Researcher: This site mixes exposed hydrophobic side chains with acidic and basic ones, so a binder has to cover the greasy patches without stranding charges away from water. The target is a four-helix bundle copper-binding protein from a Chitinophagaceae bacterium.

The target sequence is MNGYHQYRLAIDACLKCASLCNYCASSCTKEPDAARYADCVQHTMECAVICYATAELMSLRSKHIREVAKFCARICDMCAEHCSQFDAEHCQECAVACTKCAEACEVL

The starting minibinder, 86 residues long, is DDDDDDNVDELMAAFEEYRAVRKGVSLLAAFRGGGDENAAELRAFRKFLKVFERLFAEDDDGEVGRALADRMFERFERRRELLAKN

In silico complex, binder last:
Amino acid sequence: MNGYHQYRLAIDACLKCASLCNYCASSCTKEPDAARYADCVQHTMECAVICYATAELMSLRSKHIREVAKFCARICDMCAEHCSQFDAEHCQECAVACTKCAEACEVL
Amino acid sequence: DDDDDDNVDELMAAFEEYRAVRKGVSLLAAFRGGGDENAAELRAFRKFLKVFERLFAEDDDGEVGRALADRMFERFERRRELLAKN
């Protein structure tokens, strides 16, 4: 019972991170100087795919949750580090969400 | 300490192999340069997903893991297409 609540917090963090990563990727392509954001688009797109899959596996109670969460946390840390280098609000919001997702995944 | 970390390390290595291919291909140049560069990135991501599937989809129902990997690839491919149009 208590473990389910902890997984639920991580699931929610992953889903929010995926959503903000998708929003950030789309927003990056609409910047006046979109070429500057090309790597950010790739990082956030990849991160969103991984975060959705991680949330799904947690929901299905995969026996590999710890391993998947560790992998997801590392991907989210990489994405947050990259996005934090940009002043755009959508990049900063994505970096915060990825950091929180990595933290939620690491405590599982 | 060799169990969980070994699988995560293997998956990270596979992901980094994909990223090495991606680093050689700009998003816009891949779509403008023709299908070979885009196909190489998609193949590299699919290869990463095969490792993901093997490591995390060996449960009582391997169909769930295979279906998950297929959805991950579809999301990746579709989003690349949509983002490149903008």

Modeller: All the structures and binding effects here are computed predictions, not measurements. Every swap is in the binder, and each candidate is compared with the current lead, initially the starting design.

Researcher: What does F15V+E16Q do? In helix 1, F15 lies against target E46, F71 and I75, while E16 grazes target M78.

Modeller: Predicted affinity is about the same, so the starting design stays. Valine keeps target E46 and I75 but loses F71, and glutamine still only grazes target M78. Binder M12 gains target I75 and M78, which may compensate for the missing ring.

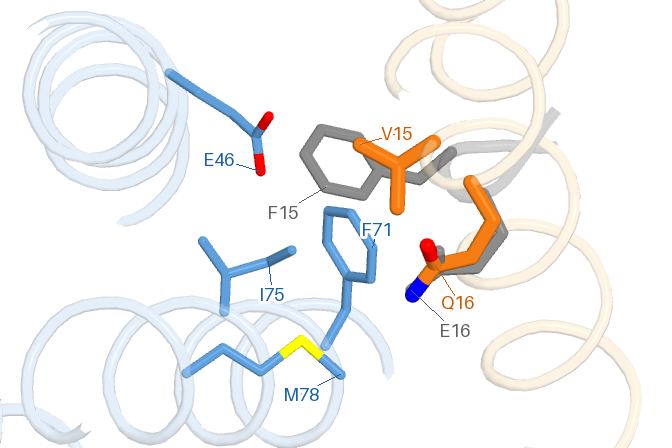
F15V+E16Q near target E46, F71, I75 and M78, with old side chains gray, new ones orange and target residues blue. Dashes in these pictures mark polar contacts in a single prediction; the text follows the consensus of the predictions, so the two can differ.

Researcher: And F15A+E16V, replacing the same residues?

Modeller: That gives lower predicted affinity. Alanine only skims target F71, and valine makes no lasting contact. Alanine is probably too small to cover the patch that valine at 15 still partly reaches, though the swap at 16 may contribute.

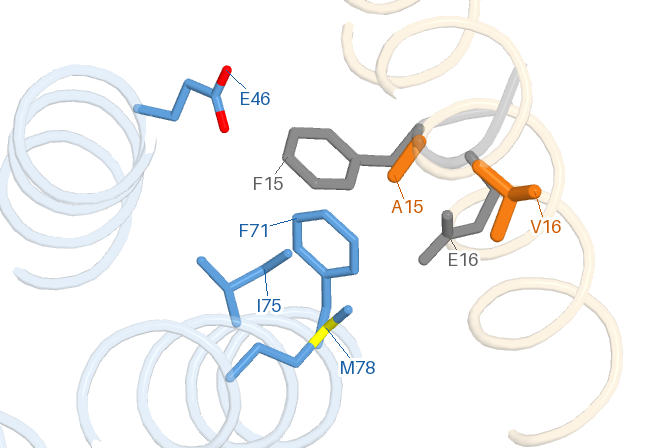
F15A+E16V beside target E46, F71, I75 and M78.

Researcher: How about E16Y+M72Y? Besides the light touch of E16 on target M78, this changes M72 in helix 4, which rests on target V49 and A53.

Modeller: Predicted affinity is lower. Binder Y16 meets target M78, and binder Y72 keeps the methionine's partners while hydrogen bonding to target E56. However, binder L68 loses target A53 and L57, so the rigid ring may gain its bond at a neighbour's expense.

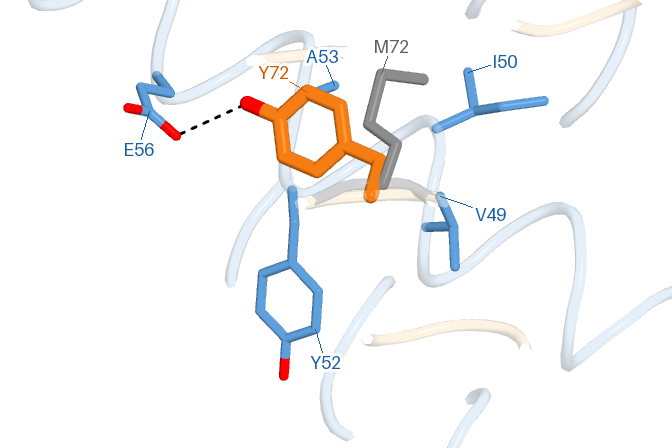
M72Y with target V49, I50, Y52, A53 and E56.

Researcher: What happens with N7F+Y18D? In helix 1, N7 hydrogen bonds to target E67, and Y18 to target E46.

Modeller: Predicted affinity is much lower. Phenylalanine hardly reaches target E67, and aspartate has no stable partner. Neither can normally donate a side-chain hydrogen bond to a carboxylate, and aspartate adds negative charge near target E46. Either could explain the loss.

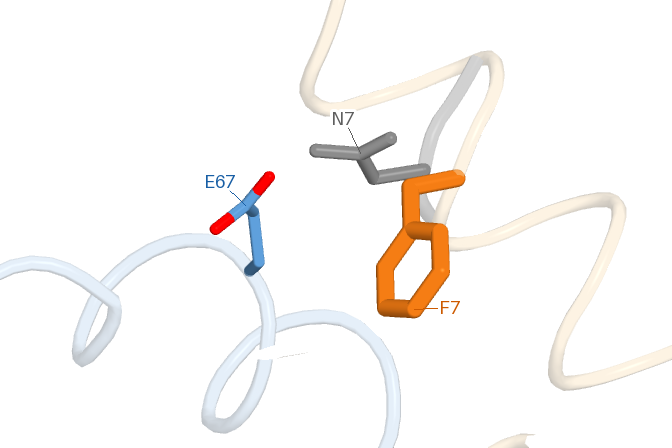
N7F next to target E67.

Researcher: Consider M72V+R80I, in helix 4. M72 covers target V49 and A53, and R80 leans on target M45.

Modeller: The candidate comes out lower in predicted affinity. Valine reaches target V49 but not A53. Isoleucine keeps target M45, which binder F76 loses. Short branched side chains may span the gap poorly, and they are less suited to a helix.

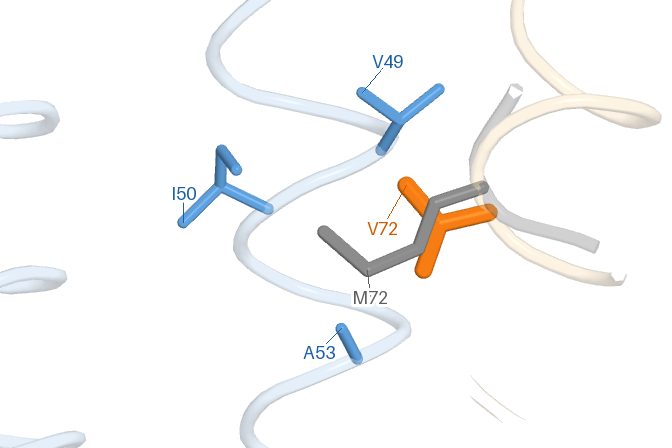
M72V with target V49, I50 and A53.

Researcher: What about R19Q+R79Q? R19 in helix 1 hydrogen bonds to target H43, and R79 in helix 4 touches target N22 and M45.

Modeller: Predicted affinity is higher, and this becomes the current lead. Binder Q19 hydrogen bonds to target E46 instead, while binder Q79 keeps target M45. The backbone of binder V25 also gains a hydrogen bond to target Q42. The shorter, neutral side chains may let the surfaces settle together, but neither swap can be credited alone.

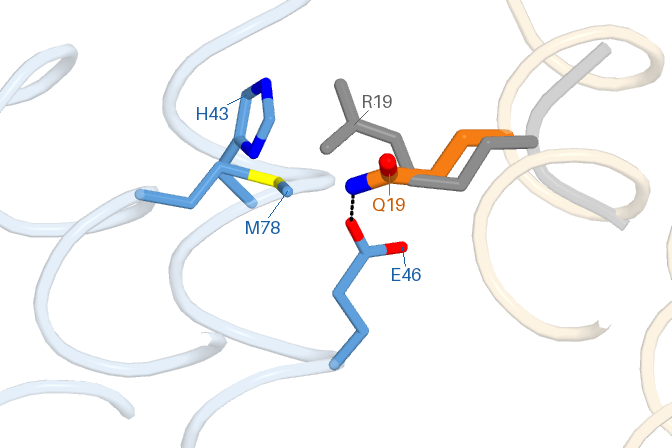
R19Q among target H43, E46 and M78.

Researcher: From there, how does F45M+M72Q fare? F45 in helix 3 brushes target V49, and M72 sits on target V49 and A53.

Modeller: Predicted affinity is far lower. The new methionine has no stable contact, and glutamine trades target V49 for Y52 while keeping A53. Binder Q19 and V25 lose their hydrogen bonds. A polar amide probably suits this hydrophobic spot poorly, and removing the phenylalanine may loosen the binder's own core.

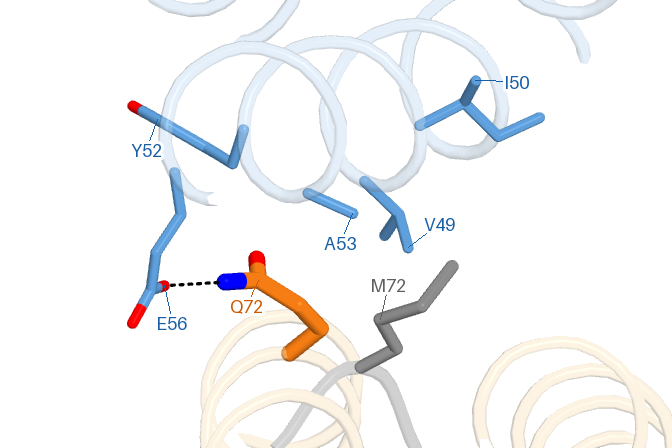
M72Q with target V49, I50, Y52, A53 and E56.

Researcher: And F56H+R75L? F56 in helix 3 contacts target H64, E67 and V68, and R75 in helix 4 lies along target V49 and Y52.

Modeller: Here predicted affinity is much lower. The complex has no reliable predicted arrangement, so there are no new contacts to interpret. Histidine is more polar than phenylalanine and leucine is shorter than arginine, but the cause remains open.

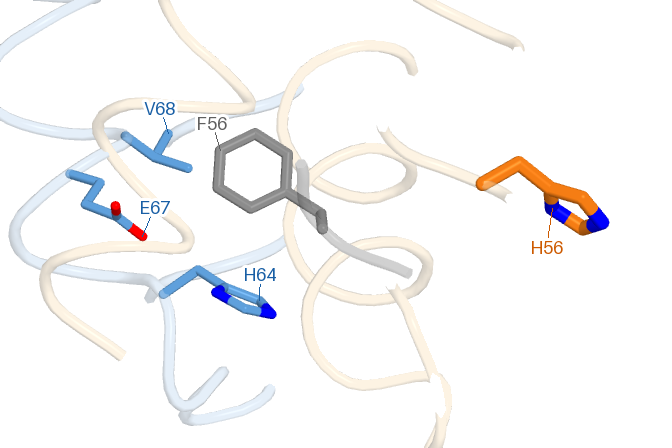
F56H laid onto the earlier design's pose, near target H64, E67 and V68.

Researcher: What comes of Q19R+L27F? Q19 bonds to target E46, and L27 in helix 2 touches target V41 and Q42.

Modeller: Lower predicted affinity. Arginine returns to target H43 and touches M78, while phenylalanine adds target M45 to the leucine's partners. Binder Q79 loses target M45, and binder V25 loses its backbone bond. This fits a preference for glutamine at 19, although the ring could also crowd its neighbours.

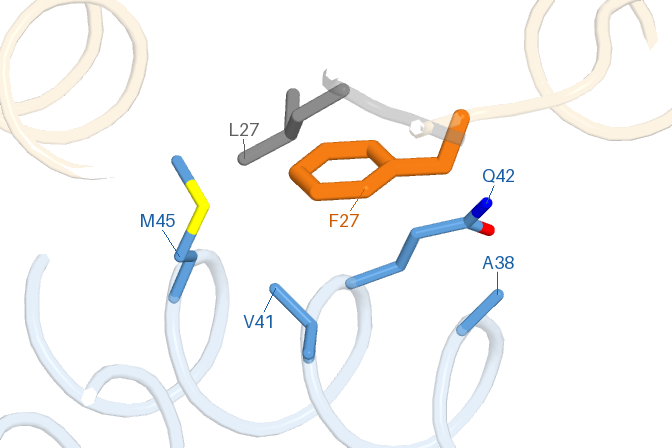
L27F beside target A38, V41, Q42 and M45.

Researcher: Take R22Y+N86S. R22 in helix 1 forms salt bridges with target D39 and E46 and touches Q42, while the terminal N86 meets target K30.

Modeller: For that pair, predicted affinity is lower. Tyrosine hydrogen bonds to target D39 and the backbone of A38, and serine bonds to target T29. These neutral bonds probably do not replace a positive charge placed between acidic side chains.

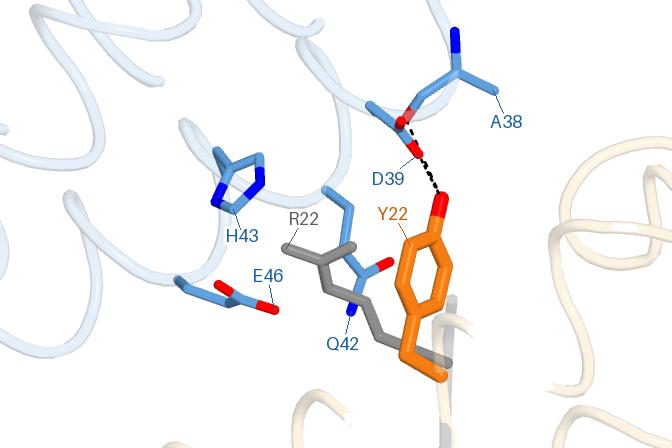
R22Y with target A38, D39, Q42, H43 and E46.

Researcher: What does L11Y+F48W do? L11 in helix 1 and F48 in helix 3 both rest on target F71, and F48 also meets target I50.

Modeller: It leaves predicted affinity far lower. The larger rings keep the same partners, but binder F56 loses target V68, and binder V25 and L27 lose target Q42. The space around target F71 may already be full, so extra bulk could shift the helices.

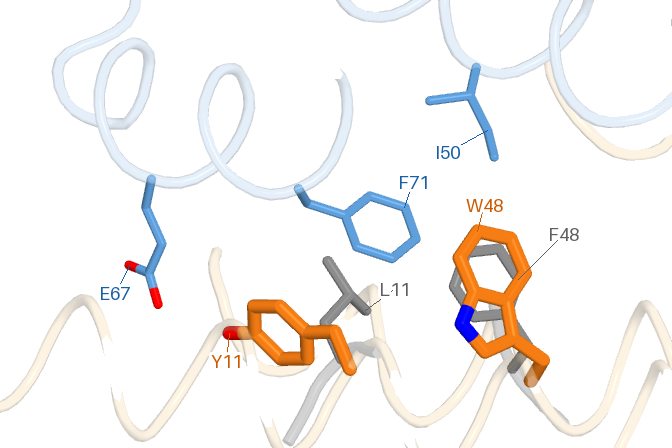
F48W+L11Y around target I50, E67 and F71.

Researcher: And D2S+F45W? D2, near the start of helix 1, has no lasting target contact, and F45 brushes target V49.

Modeller: Predicted affinity is lower. Serine stays unengaged, and tryptophan makes fuller contact with target V49. Yet binder F48 loses target I50, and binder Q19 and V25 lose their hydrogen bonds. Together with the methionine variant, this suggests that phenylalanine at 45 helps position its neighbours.

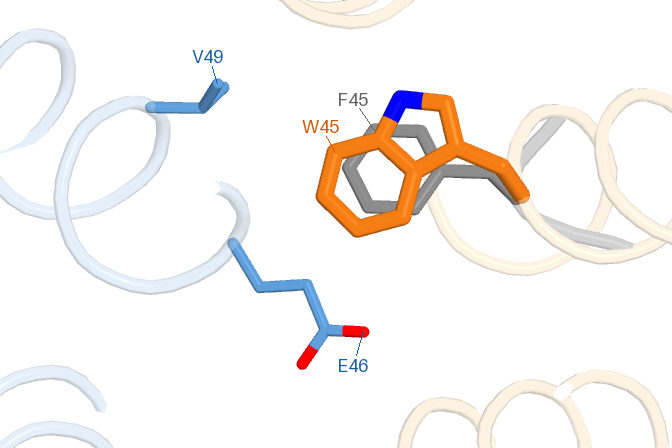
F45W near target E46 and V49.

Researcher: How about L28M+D59S? Neither L28 in helix 2 nor D59, in the loop after helix 3, holds a stable target contact.

Modeller: This candidate has higher predicted affinity and takes over as the current lead. Methionine stays off the target, but serine hydrogen bonds to target H64, as does the backbone of binder L55. Binder F15 gains target I50, and binder F56 gains target L57 while losing V68. A small neutral hydroxyl may help seat this acidic loop, though methionine could act through the fold.

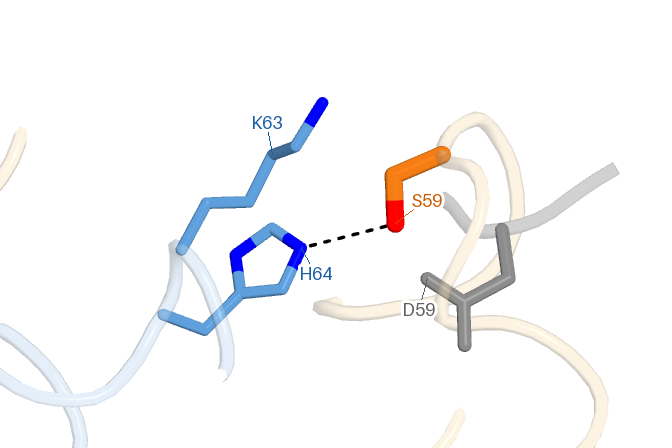
D59S beside target K63 and H64.

Researcher: On that design, what does E41F+R80L give? E41 in helix 3 grazes target Q42, and R80 leans on target M45.

Modeller: Much lower predicted affinity. Phenylalanine settles against target Q42 and leucine keeps target M45, but the bonds from binder Q19 to target E46 and binder V25 to target Q42 disappear. The ring may disturb this polar cluster, and leucine, like isoleucine earlier, removes a charge that could suit the wet rim.

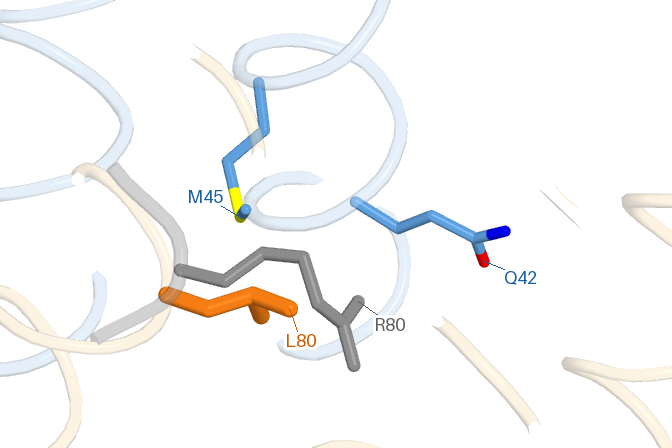
R80L with target Q42 and M45.

Researcher: What about D4E+E41F? E41 has that slight contact with target Q42, and D4 in helix 1 sits against the like-charged target E67.

Modeller: Predicted affinity is lower than for the current lead. The longer glutamate forms salt bridges with target R66 and K70, while phenylalanine again meets target Q42 and the same hydrogen bonds vanish. Any gain from the charge pairs may be outweighed by the ring.

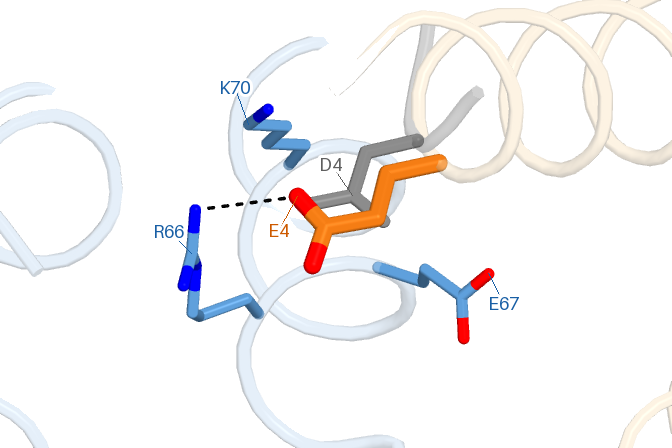
D4E with target R66, E67 and K70.

Researcher: And R22A+E41F? R22 bridges target D39 and E46, and both old residues touch target Q42, E41 only lightly.

Modeller: The result is lower predicted affinity. Alanine loses the salt bridges and hardly reaches target Q42, where phenylalanine now sits. The missing charge is a plausible cost. Binder V25 also loses its backbone bond, as in the other E41F candidates, although that bond often disappears without this swap.

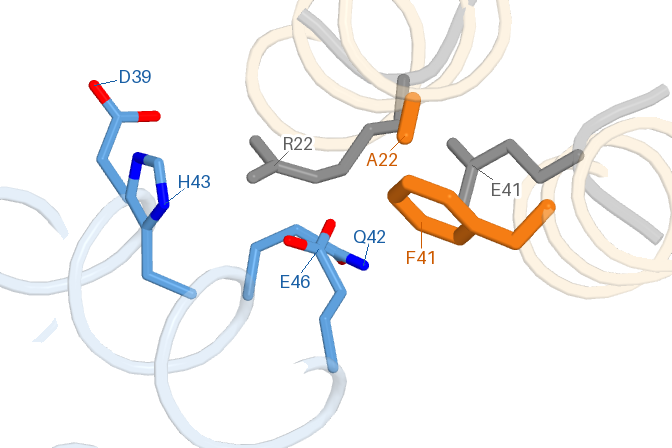
R22A+E41F near target D39, Q42, H43 and E46.

Researcher: What happens with Q19H+R32L? Q19 donates its hydrogen bond to target E46, and R32, in a loop, has no regular target partner.

Modeller: Predicted affinity is far lower. Histidine touches target E46 without bonding to it, leucine stays unengaged, and binder V25 loses its bond to target Q42. The stiffer ring may miss the geometry that glutamine reaches, but the contacts do not fully explain so large a drop.

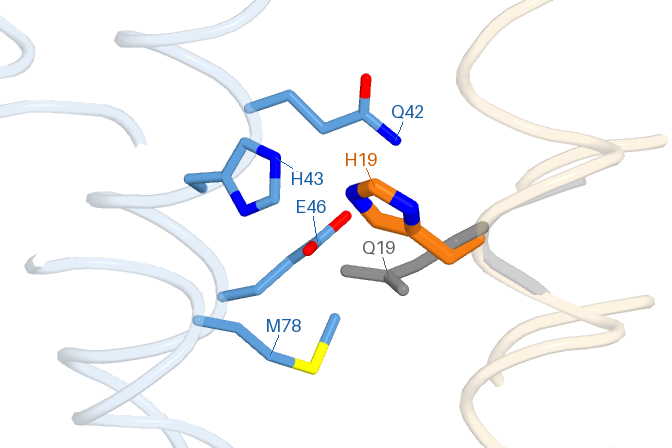
Q19H among target Q42, H43, E46 and M78.

Researcher: How does F15M+F56L fare? F15 now covers target E46, I50, F71 and I75, and F56 meets target L57 and H64.

Modeller: Its predicted affinity is much lower. Methionine keeps only target F71 and I75, while leucine retains the old ring's partners. Since valine at 15 is tolerated earlier, losing that ring is not a sufficient explanation. Methionine's flexibility, a poorer fit at 56, or both may be responsible.

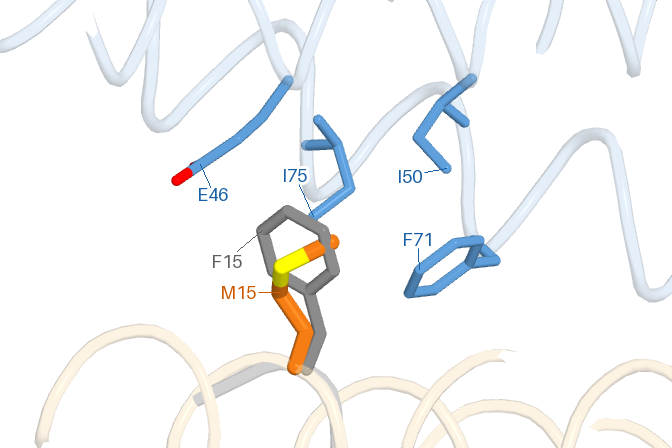
F15M with target E46, I50, F71 and I75.

Researcher: Which design is best overall?

Modeller: The one carrying R19Q+L28M+D59S+R79Q. Its predicted affinity is much higher than the starting design's, and its interface is modelled with confidence.

Its sequence is DDDDDDNVDELMAAFEEYQAVRKGVSLMAAFRGGGDENAAELRAFRKFLKVFERLFAESDDGEVGRALADRMFERFERQRELLAKN

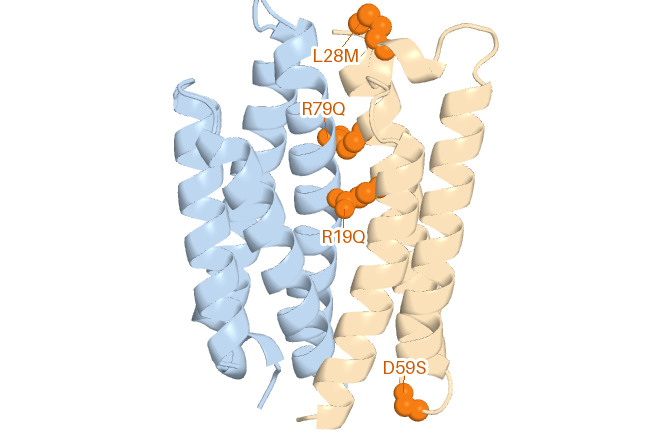
The final complex, with the target pale blue, the binder pale orange and side chains that differ from the start as orange spheres.

Researcher: So what does this target want from a binder?

Modeller: The predictions favor snug hydrophobic cover. Binder V8, L11, M12, F15 and F48 surround target F71, binder F56 meets target L57, and binder L68 and M72 cover target A53, with methionine also reaching V49. Binder F76 and L83 lie over target M45.

Around that cover, they favor well-placed polar groups: binder N7 donating to target E67, binder Y18 and Q19 to target E46, and binder R22 bridging target D39 and E46. Binder S59 suits target H64, and binder Q79 suits target N22 and M45.

The swaps all come in pairs, so individual roles remain inferences. Still, the predictions argue against larger rings around target F71, alanine at binder 15, phenylalanine at binder 41, and replacing binder R22, F45, F56, M72 or R80 with the residues tried. A new contact seems to be worth little when it displaces those around it.